# Fitting a helical minibinder to a hydrolase surface

A tyrosine on one of the target's helices gives this site its character. Its ring lies against a pair of binder phenylalanines, while it also forms a hydrogen bond with a binder aspartate. The target is a hydrolase, possibly just one domain of it, and the binder is a 63-residue miniprotein.

Target sequence: MDTQQALTTEQLELLIIIDEIETFDRVHPDNMPAGGIKEILNNNGIMSPEDFSRIANVLGYYGYIHNGDELTVDGKQYIELFKEYLKQKSEDIKIERVSFSLLNIEKLNLTLFDSLGKISFLENIGEISSLIKDVAQAIKRAKHK

Starting binder: SSRISPAELADFHVFQKKHLAEGLFRQGKSDAEILRALHKYFADTSRSTIDRNFREIMRELRQ

Folding the sequences together gives this model.
Amino acid sequence: MDTQQALTTEQLELLIIIDEIETFDRVHPDNMPAGGIKEILNNNGIMSPEDFSRIANVLGYYGYIHNGDELTVDGKQYIELFKEYLKQKSEDIKIERVSFSLLNIEKLNLTLFDSLGKISFLENIGEISSLIKDVAQAIKRAKHK
Amino acid sequence: SSRISPAELADFHVFQKKHLAEGLFRQGKSDAEILRALHKYFADTSRSTIDRNFREIMRELRQ
Repeated sequence: MDTQQALTTEQLELLIIIDEIETFDRVHPDNMPAGGIKEILNNNGIMSPEDFSRIANVLGYYGYIHNGDELTVDGKQYIELFKEYLKQKSEDIKIERVSFSLLNIEKLNLTLFDSLGKISFLENIGEISSLIKDVAQAIKRAKHK
Repeated sequence: SSRISPAELADFHVFQKKHLAEGLFRQGKSDAEILRALHKYFADTSRSTIDRNFREIMRELRQ
């Protein structure tokens, strides 16, 4: 059985950030900023190197990343579980007029776009970013009725 | 806010608990084994919350 260690907010957010950056590197390798994930996050004011190391060490201990900043199979599986949750939550919002707080990962994706000079990131990069957009739009529609 | 809220995190954790319990249930694990796994992997969640989640999850799986 794969490890299913529950993550705190900051741990889950960093795992998602790593997945988004790996996805961006795979899709737009020529546009990747210089340096590793720790440097990218620091240079864009997203996370200090100290906070990165502290949180990444825990993710490594749980087996969700290796080599300090690379997703393991377990880490990828945890991200897929989170994607499935977002998909189900989006459908629930459509069916029921229920208030739901926006996930704050959209802010991170917009910051990454600013550092890479691309405004269309939400439409073209990262499945989680697209799902967050869908959830945010569903919440906006529910609140305006 | 700019972060995943405690309520959103707790909601995802319930989804995660269901996923874990369903997997163990399909493997033929006992109620005690499933409950122990939930306590192990959700150590920061209160025991009363985990016990309530467990009862609700197992009721759903058996229906």

All structures and changes in binding described here are computed predictions, and none comes from a measurement.

The binder's first helix lies across target Tyr78, Leu81, Phe82 and that tyrosine, Tyr85. Its opening loop meets target Glu13, and the end of its second helix meets the target's N-terminal segment. Each variant adds substitutions to the working design, the best binder so far.

## The first helix and its flanks

E8Q+D11E+F12H, all in the first helix, is predicted to destabilize the complex greatly. Binder Phe12 normally nestles among target Leu12, Tyr78, Leu81, Phe82 and Tyr85, while Asp11 bonds to target Tyr85 and Lys89, and Glu8 rests on target Phe100. The variant cannot be placed reliably, but polar histidine plausibly suits the pocket around position 12 poorly.

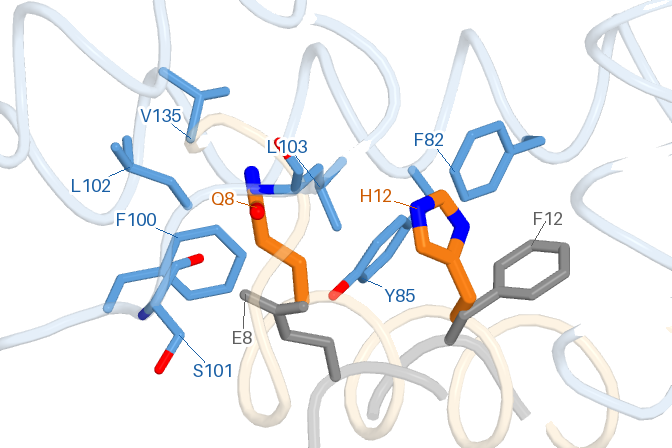
F12H and E8Q are overlaid on the earlier pose near target Phe82, Tyr85 and Phe100, with old side chains gray, new ones orange and target residues blue. Each close-up shows one of several predicted models, with close polar atoms joined by dashes; the text counts only contacts that most of the models share.

L9A+F12M, in the same helix, is a far poorer predicted binder. Alanine shortens a side chain that leaned on target Thr8, and methionine replaces the pocket's flat ring with a flexible chain. The new arrangement is uncertain, so lost hydrophobic packing is only an inference.

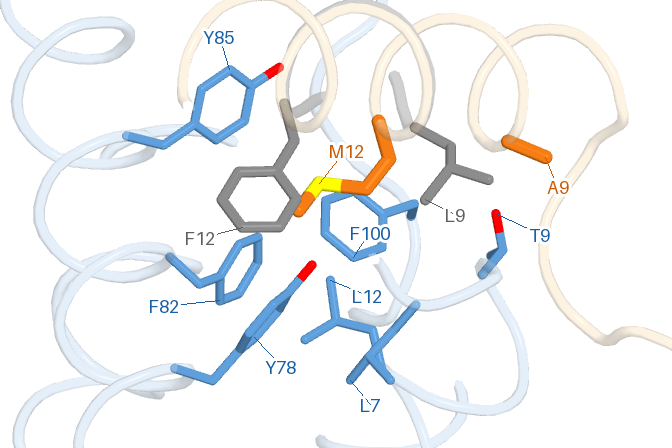
F12M and L9A are shown with target Leu7, Leu12, Tyr78, Phe82 and Tyr85.

With R3H+F15K+L24P, the modelled interface deteriorates severely, leaving no dependable pose. The binder gives up loop residue Arg3, which pairs with target Glu13, and Phe15, which covers target Leu81, Glu84, Tyr85 and Gln88. Binder Leu24 makes no lasting contact, but proline there could disrupt the first helix.

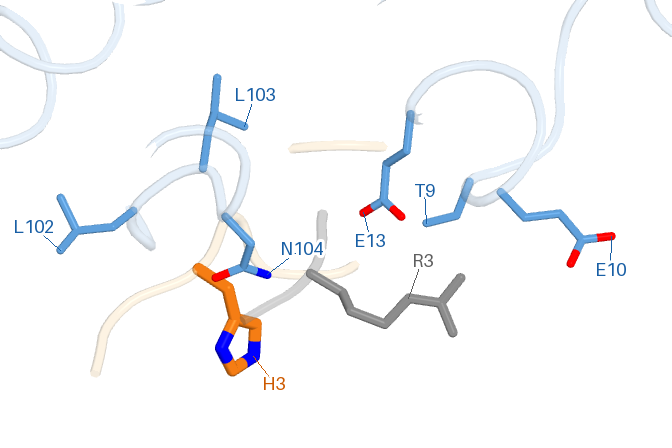
R3H is superimposed on the earlier pose beside target Thr9, Glu10 and Glu13.

R3T+S5Q+E8M performs about the same in silico and is not retained. In a shifted pose, binder Thr3 trades the salt bridge for a backbone hydrogen bond to target Glu13, and loop position 5 remains peripheral. Binder Met8 lies against target Tyr85, Ile132, Val135 and Ala136 instead of Phe100. Either the salt bridge matters little or the new contacts offset its loss.

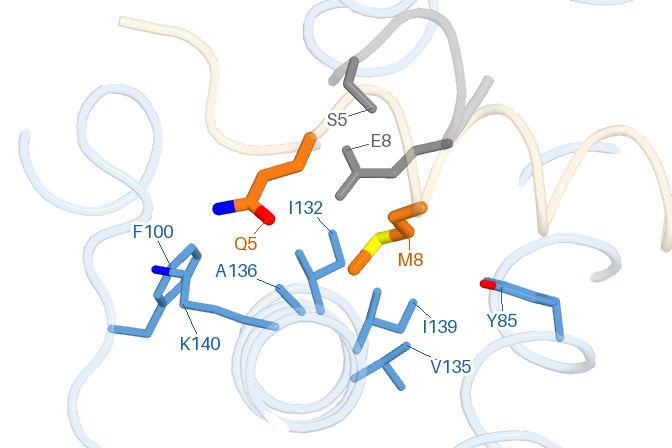
E8M and S5Q appear with target Tyr85, Ile132, Ala136 and Lys140.

The modelled interaction gets much weaker with S2N+E8Q+F15E. The binder moves, its loop position 2 passing from target Lys107 to Ser129 and its Gln8 bonding to the backbone of target Ile132. Binder Glu15 keeps only target Tyr85 from the old ring's partners, and Gln16 loses its bond to target Gln4. Replacing a broad aromatic surface with a negative charge near target Glu84 is a likely cost.

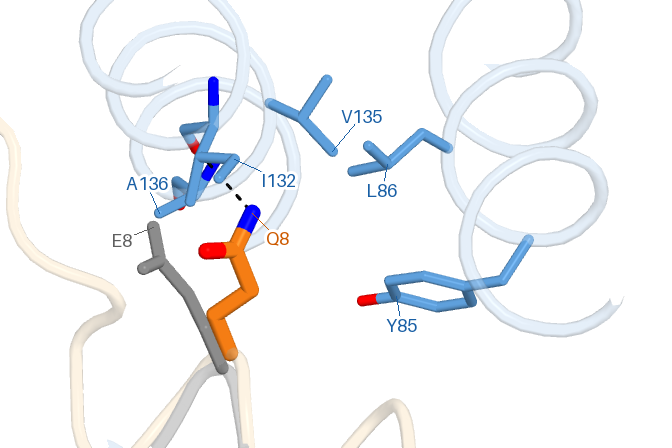
E8Q is shown near target Ile132 and Ala136, with the old binder laid onto the new pose.

E8D+Q16D+H19Q, along the first helix, underperforms badly in silico. Binder Gln16 ordinarily hydrogen-bonds to target Tyr78 and the Gln4 backbone, while His19 touches target Leu81. Aspartate is shorter and charged, so it may fail to reach Gln16's partners, although no trustworthy pose confirms this.

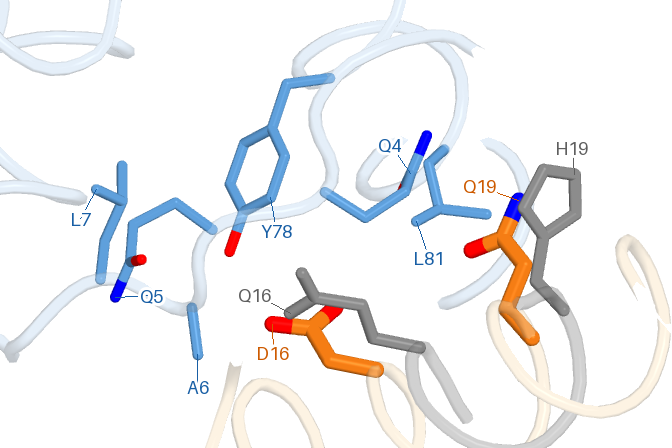
Q16D and H19Q are overlaid on the earlier pose near target Gln4, Tyr78 and Leu81.

E8Q+L20K is a poorer predicted binder. These first-helix positions formerly pressed against target Phe100 and Gln4, respectively, and now only graze them. Backbone bonds also vanish between binder Gln16 and target Gln4, and between binder Tyr41 and target Ala6, suggesting a looser fit along the target's N-terminal segment.

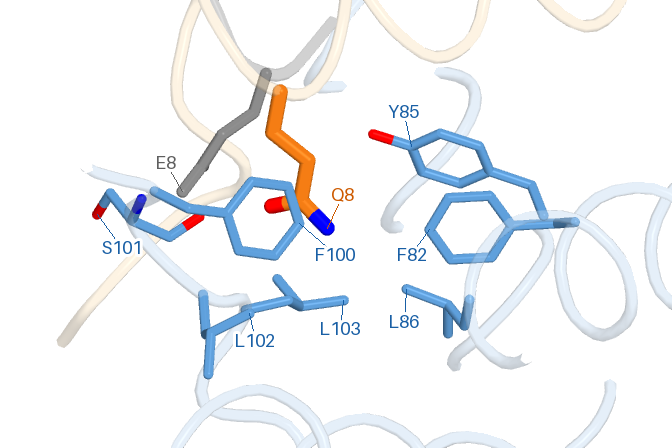
E8Q is drawn beside target Tyr85 and Phe100.

## The target's N-terminal segment and the neighboring pocket

H19Q+Y41F is predicted to stabilize the complex and becomes the working design. Binder Gln19 still touches target Leu81. In the second helix, Phe41 keeps the contacts with target Gln4 and Gln5 and the backbone bond to Ala6, and now packs against Ala6 too. Removing the hydroxyl may help the ring settle, though either substitution could be responsible. The pose shifts, and binder Gln16 and Leu20 lose their contacts with target Gln4.

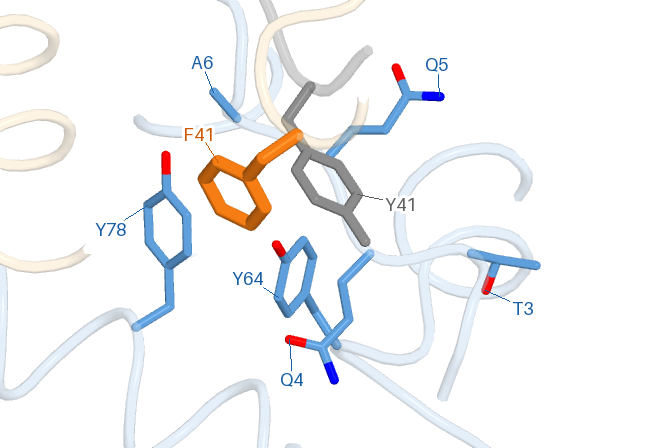
Y41F is shown with target Gln4, Gln5, Ala6 and Tyr64.

F12E+F41H+F42Y makes the modelled interaction far weaker, with no reliable placement. Glutamate would bury a charge in the hydrophobic pocket that binder Phe12 fills, which is usually expensive. Altering binder Phe41 and the following loop residue Phe42, both against target Ala6, may add to the damage.

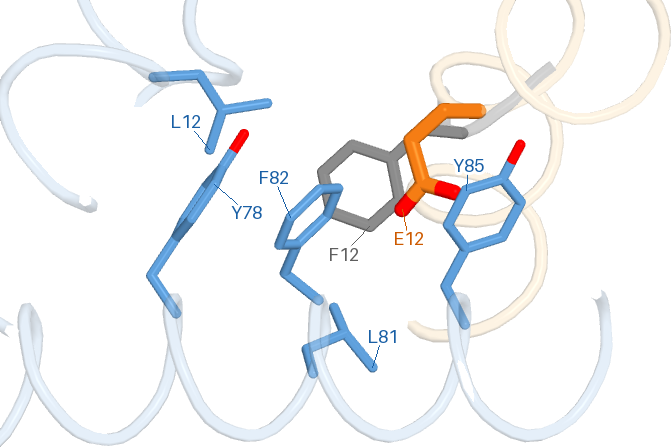
F12E is laid onto the earlier pose among target Leu12, Tyr78, Leu81, Phe82 and Tyr85.

L9Y+Q16N, in the first helix, is predicted to destabilize the complex sharply. Tyrosine may be too bulky where binder Leu9 meets target Thr8 and Thr9. Asparagine keeps Gln16's amide but may fall short of target Tyr78. The pose is too uncertain to decide between these explanations.

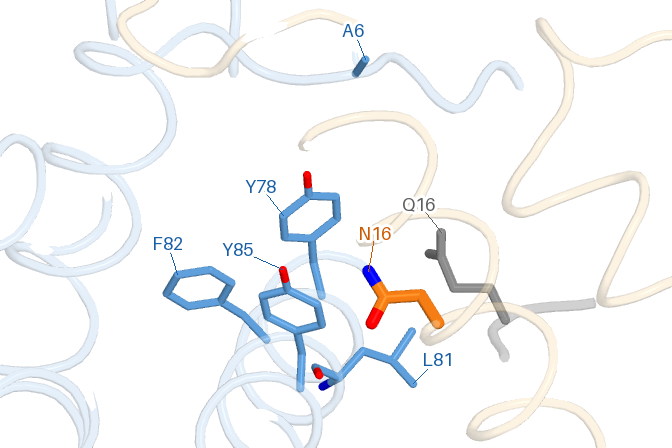
Q16N appears near target Ala6, Tyr78 and Leu81.

## The binder's loops and the end of its second helix

R3Y+K40R+I50V outperforms the working design in silico and is carried forward. As the pose shifts, binder Tyr3 exchanges the salt bridge for a backbone bond to target Glu13 and lays its ring against Glu13, Thr111 and Leu112. In the second helix, Arg40 only brushes target Gln5, whereas Lys40 paired with target Asp2. Position 50, in the third helix, stays off the interface. The new aromatic packing seems the likeliest benefit.

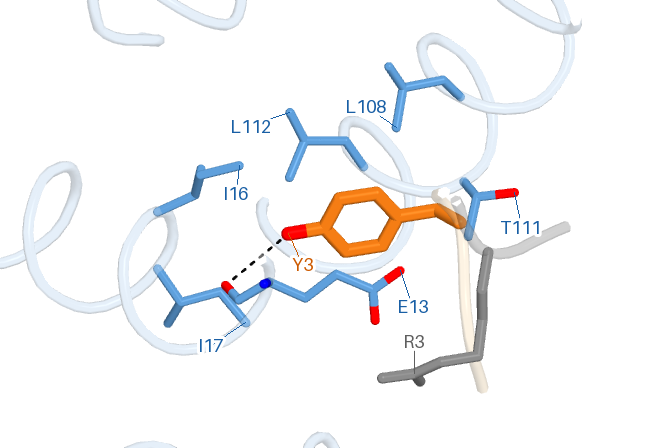
R3Y is shown with target Glu13, Thr111 and Leu112, the old binder laid onto the new pose.

The modelled interface deteriorates greatly with L9I+F42V. Binder Ile9 meets target Thr9 and Leu12 instead of Thr8 and Thr9, and the smaller Val42 scarcely reaches target Ala6. Binder Gln16 also stops packing against target Tyr78. Both replacements are hydrophobic, so shape appears to matter at one or both positions.

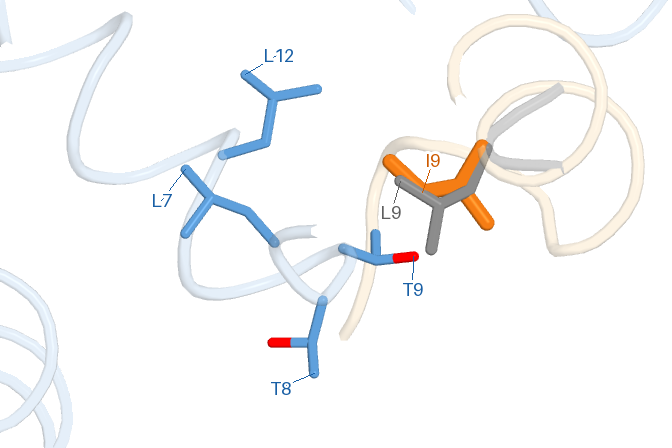
L9I is drawn among target Leu7, Thr8, Thr9 and Leu12.

Y3F+G23R+D44Q is a better predicted binder and takes over as the working design. Binder Phe3 keeps target Glu13 and Thr111 and exchanges Leu112 for Ile16 and Leu108, nonpolar neighbors suited to a ring without a hydroxyl. Loop residue Gln44 hydrogen-bonds to target Tyr62, which the shorter aspartate only skimmed, and Arg40 gains a backbone bond to target Gln5. Arg23, in the first helix, has no persistent target contact. The gain may be shared among these changes.

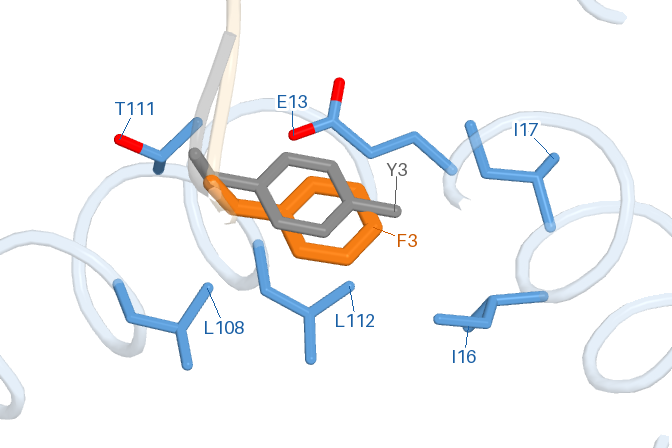
Y3F appears with target Glu13, Ile16, Leu108 and Thr111.

With I4V+R40A+F41I, the modelled interaction gets weaker. Binder Val4 keeps the backbone bond to target Glu13 but no longer reaches Leu12. Binder Ile41 retains only target Gln5, losing Gln4 and the backbone pairing with Ala6. Bonds from binder positions 40 and 44 to target Gln5 and Tyr62 also disappear. Smaller side chains seem to leave both regions underfilled.

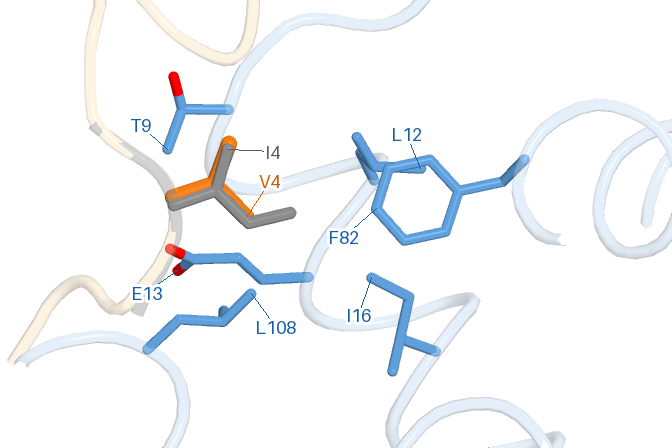
I4V is shown near target Thr9, Leu12 and Glu13.

## Around target Glu13

F3M+E8F+F41Y underperforms in silico. Binder Met3 keeps target Glu13 and Thr111 but swaps Ile16 and Leu108 for Ile17 and Leu112. Binder Phe8 settles against target Phe82, Tyr85, Leu86 and Leu108, whereas glutamate made only glancing contacts. Meanwhile, Tyr41 loses packing with target Ala6, and Gln44 loses its bond to target Tyr62. The added hydrophobic contact apparently does not compensate for the other changes.

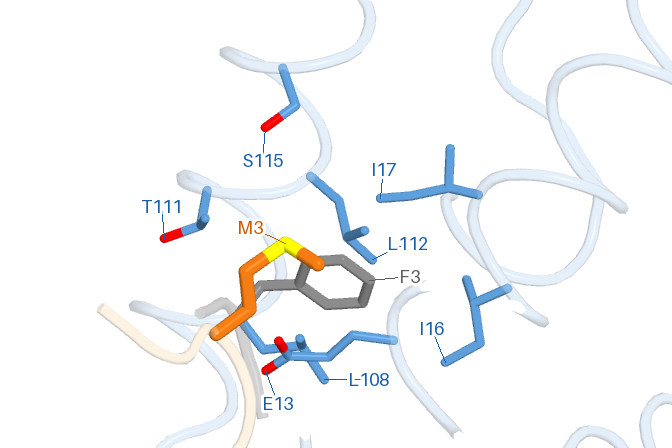
F3M is drawn with target Glu13, Ile16, Ile17, Thr111 and Leu112.

F3R+K17A+F41Y is a much poorer predicted binder. Binder Arg3 hardly meets target Glu13, giving up the ring's packing and the backbone bond, and Ser2 loses its own bond to that glutamate. Binder Tyr41 preserves its predecessor's contacts, first-helix position 17 stays clear of the target, and Gln44 gains contacts with target Ala6, Thr8 and Gln11. The loosened opening loop is therefore the most visible explanation.

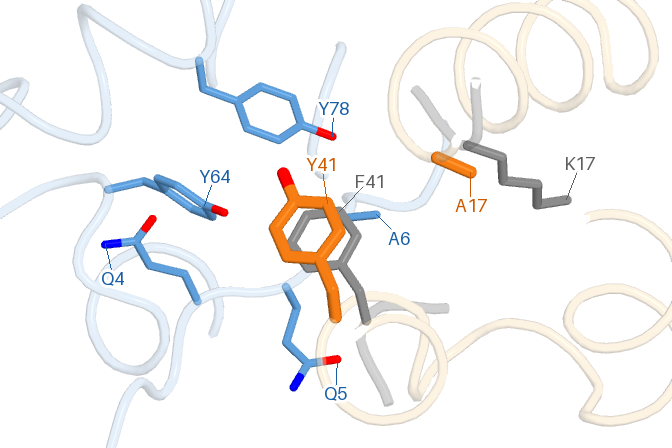
F41Y and K17A are shown with target Gln4, Gln5, Ala6 and Tyr78.

F3H+I4N+E8F is predicted to destabilize the complex. The pose shifts, binder His3 and Asn4 lose steady contact with the target, and Ser2 no longer bonds to target Glu13. Binder Phe8 finds target Phe82 and Phe100, but this seems insufficient once polar residues replace the loop's hydrophobic pair.

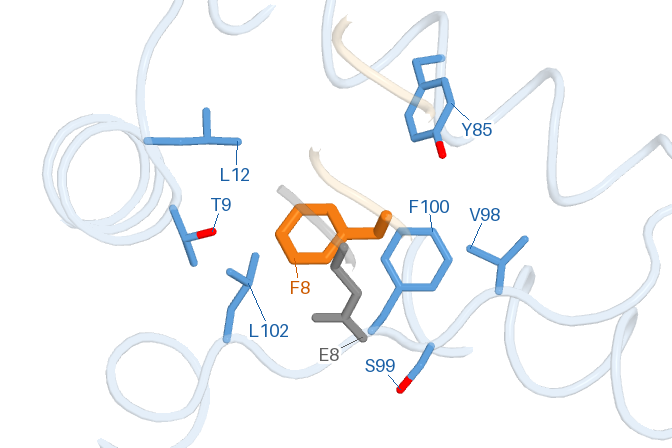
E8F appears near target Tyr85, Phe100 and Leu102.

## The whole interface

The best design overall combines R3F+H19Q+G23R+K40R+Y41F+D44Q+I50V. It is a far better predicted binder than the start, and its interface is modelled with confidence.

Final binder: SSFISPAELADFHVFQKKQLAERLFRQGKSDAEILRALHRFFAQTSRSTVDRNFREIMRELRQ

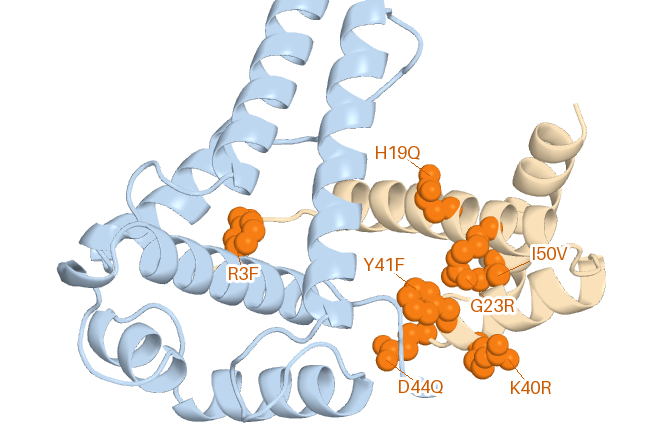
The final complex shows the target in pale blue and the binder in pale orange, with side chains that differ from the start as orange spheres.

The predictions favor phenylalanines at binder positions 12 and 15, covering the target surface around Leu81 and Tyr85. Beside them, Leu9 fits against target Thr8 and Thr9, Gln16 reaches target Tyr78, and Asp11 bonds to target Tyr85 and Lys89. Binder His13 bonds to the target Leu7 backbone but is never varied.

At the edges, the favored binder has Phe3 and Ile4 against target Leu12, Ile16 and Leu108, with the loop backbone bonded to target Glu13. Its Phe41 and Phe42 cover target Ala6, and its Gln44 reaches target Tyr62. Binder Arg23 and Val50 may simply be passengers.

The predictions disfavor charged or polar replacements for the aromatic anchors, a shorter side chain at position 16, and smaller, branched residues at 41 and 42. Extra packing at position 8 never accompanies an improvement. Because substitutions always arrive in groups, each preference is an inference, but together they point to well-fitted hydrophobic side chains bordered by polar groups long enough to reach their partners.